Tuning a minibinder against Cellulomonas FlbD

The target is the flagellar protein FlbD from Cellulomonas.

Target sequence: MIVVTRLTGDRFGINSDLIQRVESAPDTIVTLVDGTKYIVAEPLVEIISLIDERAAQVLARSQELRSTARLMAVPDRDDDERIEPPLPLRPRSV

Starting binder sequence: SMSMKEAFEKYEGYFRSHLLKFAPDKPKLVLDFMRRVRKLASKDTEESRLEIIDLVIDMIEEYGPGNPKLSGILREMKYSMPEPGKYEFPPAQ

Every structure and outcome here is a computed prediction, and none comes from measurement.

What does p.Leu50Glu/p.Pro68Ala/p.Tyr87Phe do to the starting binder? It is predicted to be helpful, and this variant becomes the reference, the design that trials build on and are judged against. In the binder's C-terminal loop, Phe87 lies against target Ile29, Lys37 and Ile39, as the tyrosine does before it. Binder position 68, in helix 4, still just grazes target Leu7, and position 50, in helix 3, stays off the interface. Binder Glu76 newly touches target Ile39, and binder Glu83 reaches target Lys37. The fit may be closer, but no single mutation can take the credit.

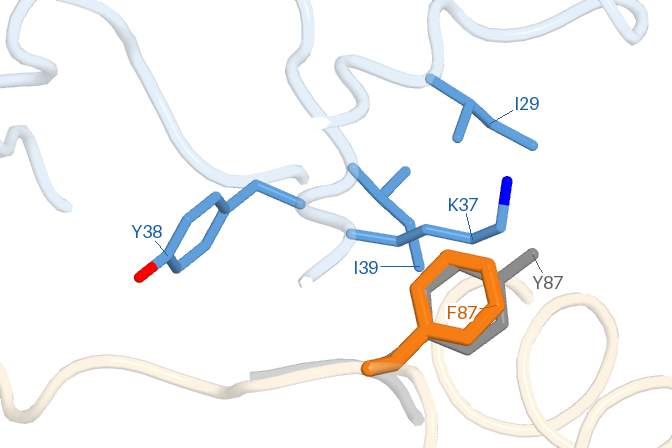
Binder p.Tyr87Phe, with the old side chain gray and the new one orange, beside target Ile29, Lys37, Tyr38 and Ile39 in blue. Throughout, dashed lines are the polar contacts of just the one model drawn; the description keeps to bonds found in a majority of the models.

How does the reference respond to p.Arg75Ser/p.Tyr79His/p.Glu88Gln? The predicted effect is strongly negative, and the model cannot place the variant reliably. In helix 4 of the reference, Arg75 forms a salt bridge with target Asp27, while binder Tyr79 hydrogen-bonds to that aspartate's side chain and backbone. Serine lacks the charge and histidine has less reach, so this anchor probably suffers. Binder Glu88 bonds to target Lys37 through its backbone, which glutamine could also do.

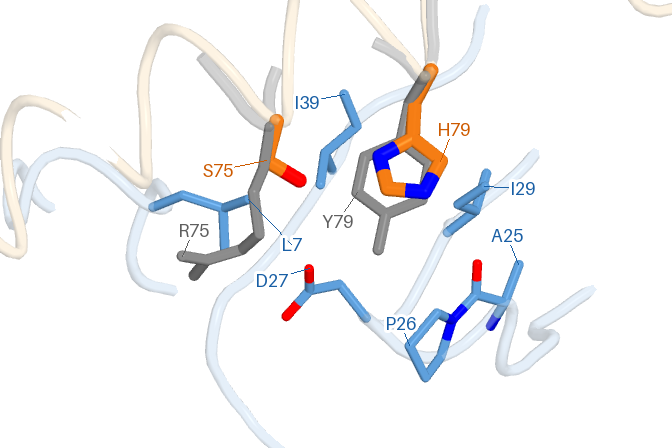
Binder p.Arg75Ser/p.Tyr79His on the reference pose, near target Leu7, Ala25, Asp27 and Ile39.

What about p.Arg49Leu/p.Lys86Asn/p.Phe89Leu? This is a poorer predicted binder and is set aside. In the binder's loop, Asn86 keeps the backbone hydrogen bond to target Lys37, but Leu89 loses the phenylalanine's light touch on target Arg6 and Ile39. Packing by binder Tyr14, Glu76 and Glu83 also thins, so the ring may help seat the binder. Binder position 49, in helix 3, is off the interface either way.

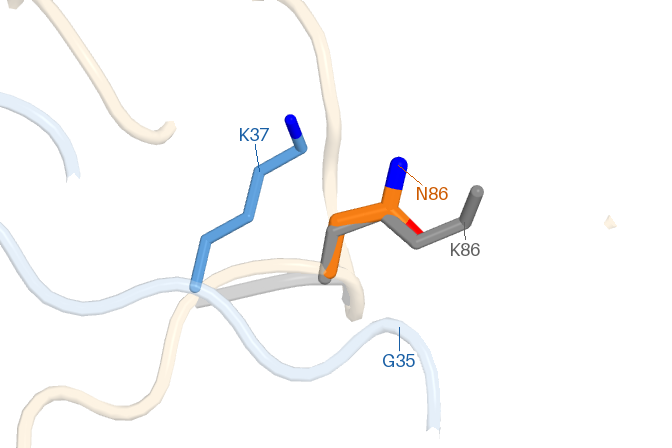
Binder p.Lys86Asn beside target Gly35 and Lys37.

Where does p.Tyr14Phe/p.Gly72Pro/p.Ile73Leu lead? By the model, the variant is far less likely to bind, and its placement is uncertain. Reference Tyr14, in helix 1, hydrogen-bonds to target Arg6, and phenylalanine has no hydroxyl to offer. Binder Gly72 and Ile73 meet target Thr8 from helix 4, which a proline could distort. Any of these mutations might be responsible.

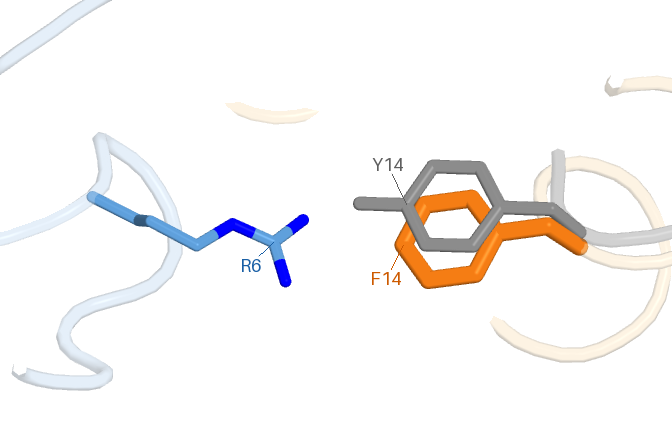
Binder p.Tyr14Phe on the reference pose, beside target Arg6.

What follows from p.Gly72Pro/p.Arg75Gln/p.Ala92Val? It is expected to reduce affinity sharply, and no dependable complex emerges. Besides putting proline into helix 4 again, it removes the binder charge that pairs with target Asp27. Binder Ala92, in the tail, has no lasting target contact and is the least likely cause.

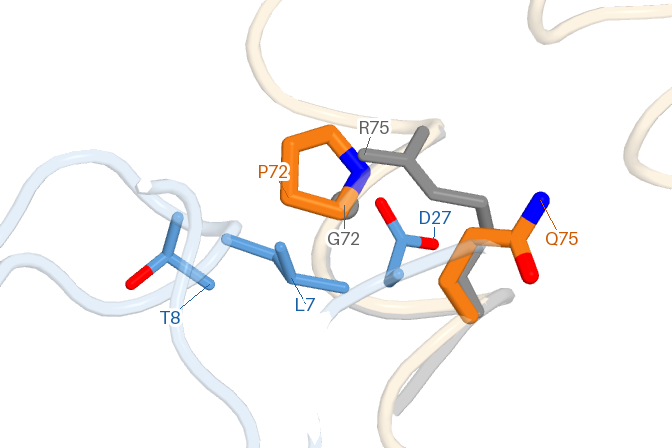
Binder p.Gly72Pro/p.Arg75Gln on the reference pose, near target Leu7, Thr8 and Asp27.

How does p.Glu76Ser/p.Tyr79Val/p.Glu88Asp fare? It is predicted to be very harmful, leaving the binding mode unresolved. Reference Glu76, in helix 4, pairs with target Arg6 and lies against target Leu7 and Ile39, a span serine probably cannot cover. Valine at binder position 79 has neither the ring nor the hydroxyl that engages target Asp27. These losses obscure any effect of the shorter acid at binder position 88.

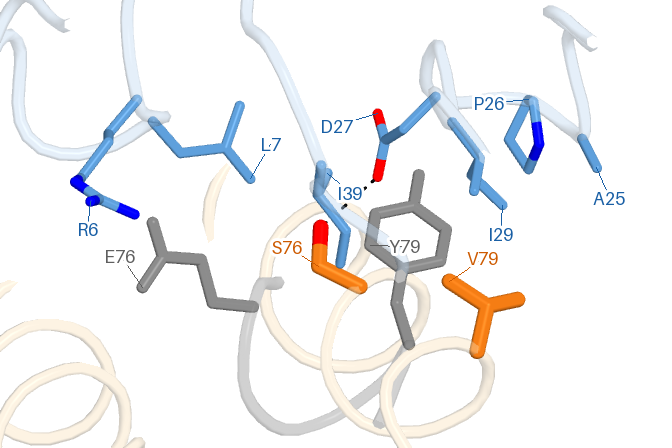
Binder p.Glu76Ser/p.Tyr79Val near target Arg6, Leu7, Asp27 and Ile39.

And what of p.Glu76Ala/p.Lys86Tyr/p.Gln93Leu? The result is a much poorer predicted binder with no trustworthy placement. Binder position 76 is shortened again, presumably giving up contact around target Leu7. Reference Lys86 bonds to target Lys37 through its backbone, and binder Gln93 is off the interface, so those mutations are less obvious suspects, though neither is cleared.

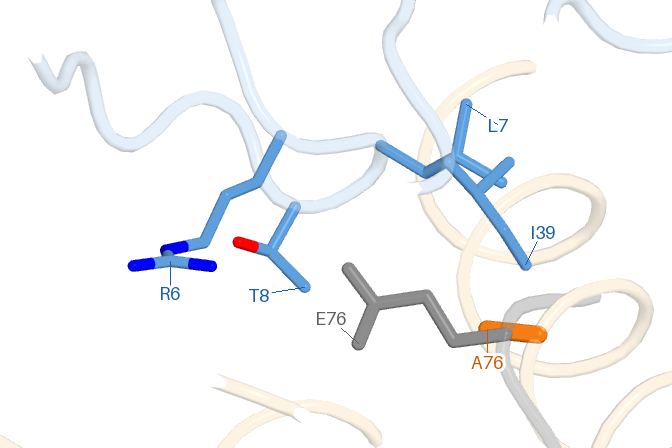
Binder p.Glu76Ala near target Arg6, Leu7, Thr8 and Ile39.

What happens with p.Gly72Met/p.Ile73Leu/p.Lys86Val? Affinity is expected to fall steeply, and the model settles on no convincing complex. Reference Gly72 skims target Leu7 and Thr8, so methionine may crowd that loop. Leucine reshapes binder position 73, which rests on target Thr8, and branched valine could alter the binder's backbone beside target Lys37.

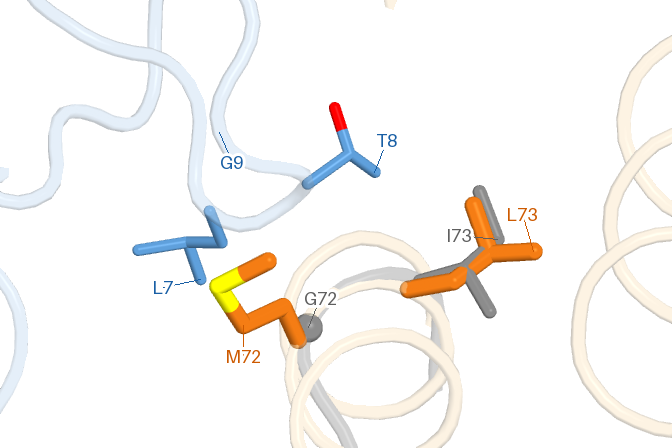
Binder p.Gly72Met/p.Ile73Leu on the reference pose, facing target Leu7, Thr8 and Gly9.

What does the model make of p.Leu31Glu/p.Arg38Lys/p.Glu88Asp? The set is expected to enhance affinity, and all three mutations enter the reference. Binder Asp88 keeps the backbone bond to target Lys37 and the packing against target Tyr38. It gives up contact with target Thr36 but adds a hydrogen bond to that tyrosine, suggesting that the shorter acid is better positioned. Binder positions 31 and 38, in helix 2, are off the interface but could contribute indirectly.

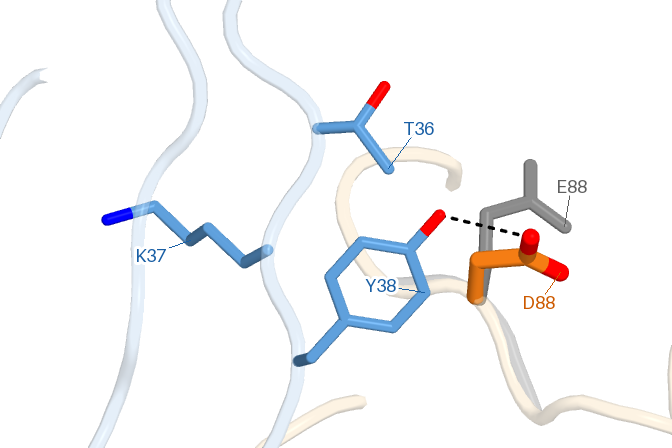
Binder p.Glu88Asp beside target Thr36, Lys37 and Tyr38.

How does p.His18Asp/p.Lys69Arg/p.Phe89Leu compare with this reference? The predicted effect is negative, so the reference stands. Binder Asp18, in helix 1, gains a salt bridge to target Arg6. In helix 4, binder Arg69 pairs with target Asp10 and bonds to the backbone of target Thr8, which the lysine only brushes. However, binder Leu89 loses touch with the target, and binder Ile73, Glu76 and Tyr79 each shed packing. Exposed charge pairs compete with water and may not repay such losses.

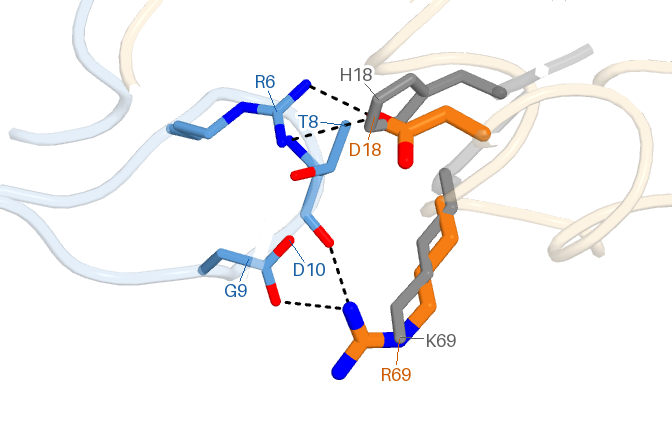
Binder p.His18Asp/p.Lys69Arg near target Arg6, Thr8 and Asp10.

What comes of p.Ala68Trp/p.Lys69Leu/p.Phe87Leu? Binding becomes much less likely, by the model, with no clear docking arrangement. Leucine at binder position 87 may be too small to replace a ring spread over target Ile29, Lys37 and Ile39. Binder positions 68 and 69 only fringe target Leu7 and Thr8, where bulky hydrophobic groups may fit poorly.

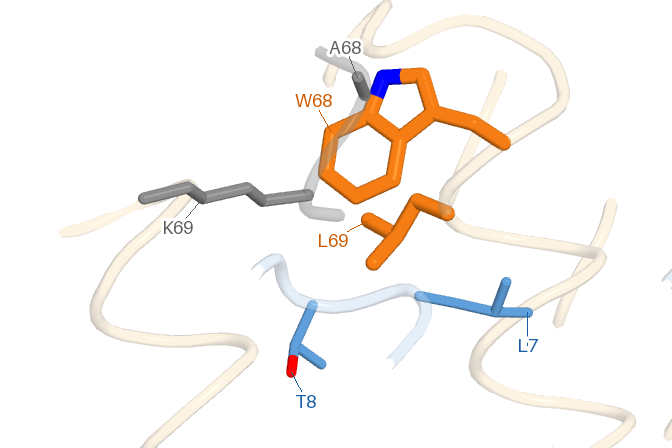
Binder p.Ala68Trp/p.Lys69Leu on the reference pose, beside target Leu7 and Thr8.

What is the effect of p.Ala68Lys/p.Phe87Tyr/p.Phe89Met? It is predicted to be severely harmful, and the complex is too uncertain to interpret. Binder Tyr87 touches the same target residues in the starting design as Phe87 does in the reference. Suspicion therefore falls more on the new charge near target Leu7, or on losing the binder's Phe89 ring near target Arg6 and Ile39.

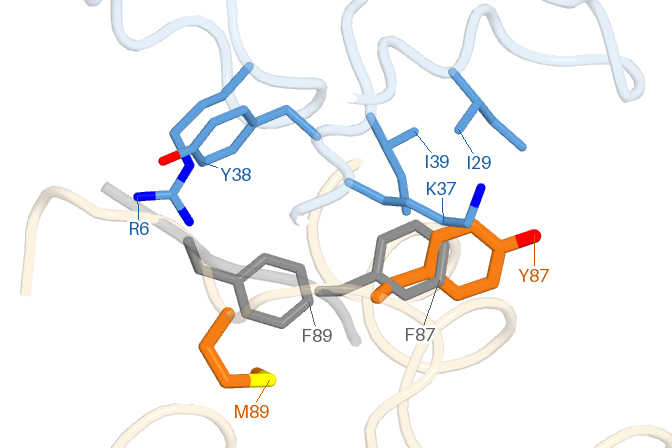
Binder p.Phe87Tyr/p.Phe89Met near target Arg6, Ile29, Lys37 and Ile39.

How does p.Glu76Tyr/p.Tyr79Phe/p.Asp88Glu turn out? A large loss of affinity is expected, and the binder finds no reliable position. Binder Phe79 retains a ring but lacks the hydroxyl for target Asp27, while binder Tyr76 brings bulk beside target Arg6 and Leu7. Restoring binder Glu88 probably also forfeits the hydrogen bond to target Tyr38. The trial cannot separate these costs.

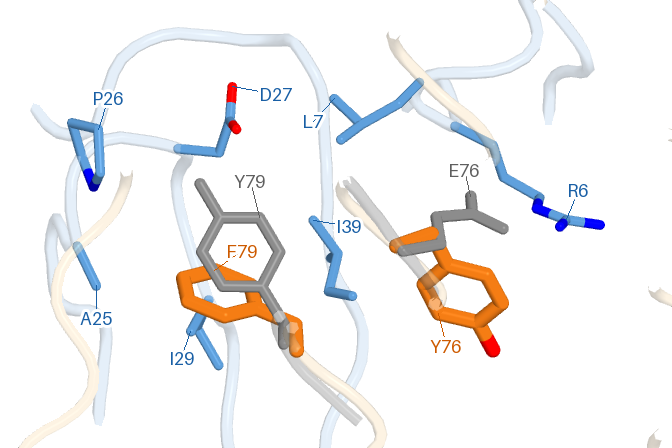
Binder p.Glu76Tyr/p.Tyr79Phe on the reference pose, near target Arg6, Leu7, Asp27 and Ile39.

What if the binder carries p.Tyr14Phe/p.Phe22Ala/p.Ala68Arg? It is a far poorer predicted binder whose placement remains in doubt. Helix 1 loses both the hydroxyl near target Arg6 and the ring that rests on target Thr8, while a long, charged side chain arrives near target Leu7. Losing binder Phe22 could leave a gap, though this trial does not isolate it.

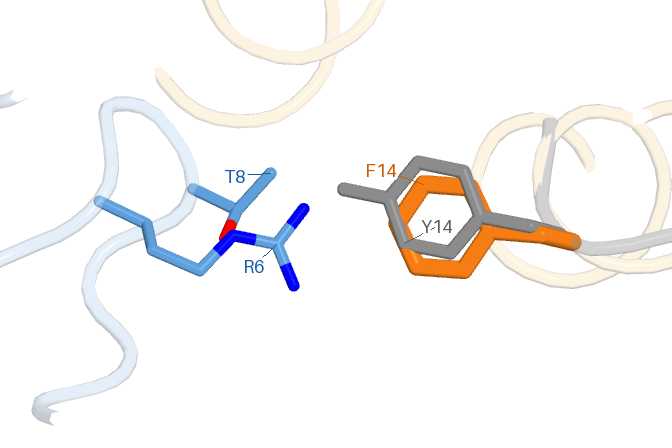
Binder p.Tyr14Phe on the reference pose, near target Arg6 and Thr8.

Which way does p.Ile73Leu/p.Ser80Leu/p.Phe87Tyr move the design? The predicted effect is strongly negative, and the reference is unchanged. Binder Leu73 still meets target Thr8, binder Tyr87 keeps the phenylalanine's partners, and position 80 in helix 4 stays off the interface. Binder Glu76 gains a hydrogen bond to the backbone of target Leu7, while some packing on target Arg6, Ala25 and Ile39 disappears. These modest shifts do not readily explain so large a drop.

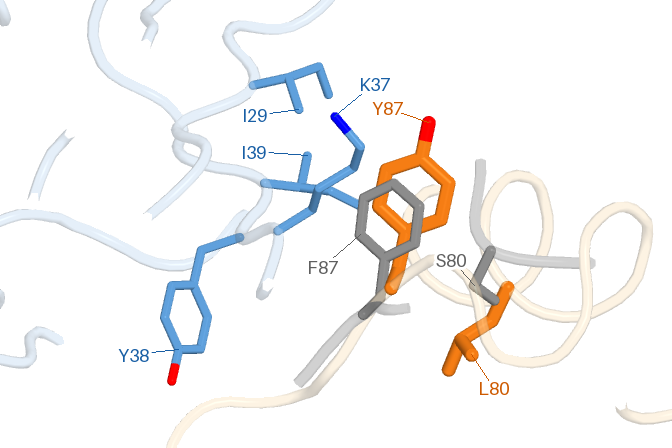
Binder p.Ser80Leu/p.Phe87Tyr with target Ile29, Lys37, Tyr38 and Ile39.

And how does p.Ser80Leu/p.Pro82Glu/p.Phe87Tyr fare? It is a far better predicted binder and becomes the reference. Binder positions 80 and 82 have no lasting target contact before or after, and Tyr87 keeps target Lys37 and Ile39 but leaves Ile29. Elsewhere, binder His18 and Lys69 settle against target Thr8, and His18 hydrogen-bonds to target Asp10. Target Arg6 loses its contacts with binder Tyr14 and its salt bridge to binder Glu76, so these appear dispensable here.

Replacing binder Pro82 may relax the end of helix 4 and let the interface shift. Yet this variant also differs from the previous trial by keeping binder Ile73, so either difference could explain the contrast.

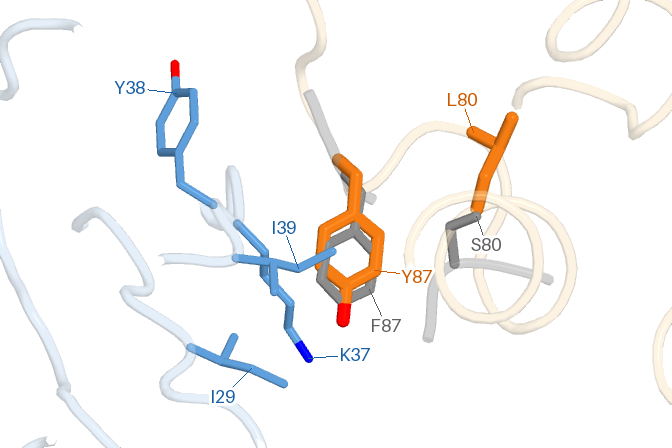
Binder p.Ser80Leu/p.Phe87Tyr with target Ile29, Lys37, Tyr38 and Ile39.

What does p.Lys43Glu/p.Val56Ala/p.Ala68Pro do? It is predicted to be harmless but brings no clear gain, so it is not kept. Binder positions 43 and 56, in helices 2 and 3, remain off the interface. Binder Pro68 grazes target Leu7 where the alanine has no lasting contact, apparently too little to matter.

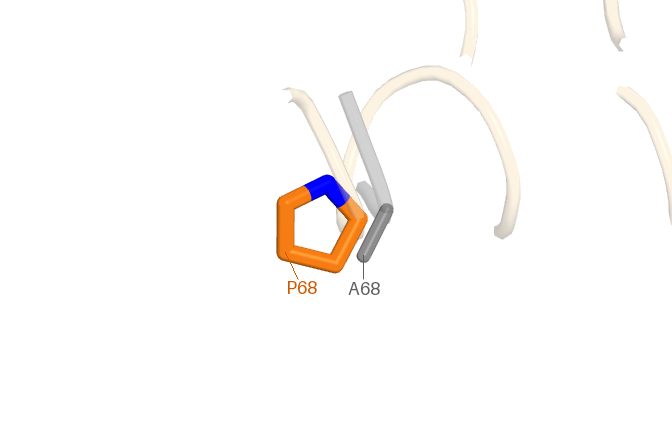
Binder p.Ala68Pro, with no target residue close enough to be drawn.

The best design overall comes from the p.Ser80Leu/p.Pro82Glu/p.Phe87Tyr trial. Relative to the start, it carries p.Leu31Glu/p.Arg38Lys/p.Leu50Glu/p.Pro68Ala/p.Ser80Leu/p.Pro82Glu/p.Glu88Asp, with position 87 back to tyrosine. It is a far better predicted binder than the starting design, and its interface is modelled with confidence.

Final binder sequence: SMSMKEAFEKYEGYFRSHLLKFAPDKPKLVEDFMRRVKKLASKDTEESREEIIDLVIDMIEEYGPGNAKLSGILREMKYLMEEPGKYDFPPAQ

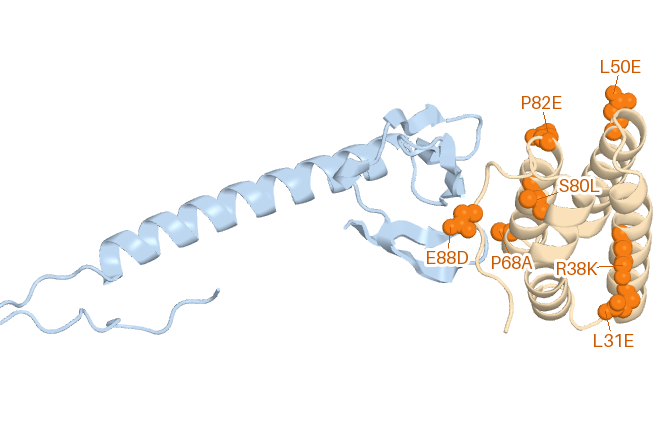
The final complex, with the target pale blue, the binder pale orange and the side chains that differ from the start as orange spheres.

For this target, the predictions favor a binder that holds on mainly through helix 4 and the following loop. In the helix, they favor a positive Arg75 and a hydroxyl-bearing Tyr79 for target Asp27, with Glu76 against target Leu7. Binder His18, Phe22, Lys69 and Ile73 surround target Thr8, and the histidine also bonds to target Asp10. In the loop, they favor aromatic rings at binder positions 87 and 89 against target Ile39, backbone bonds from positions 86 and 88 to target Lys37, a short Asp88 for target Tyr38, and Pro90 against target Arg6.

The predictions disfavor variants that put proline or bulk at binder position 72, leucine at 73 or a nonaromatic residue at 87 or 89, and those that replace Tyr14, Arg75, Glu76 or Tyr79. Each warning is an inference from mutations made in groups. Extra salt bridges do not guarantee a better predicted binder, and most retained mutations lie off the interface, which suggests that how the binder supports its contact residues also matters.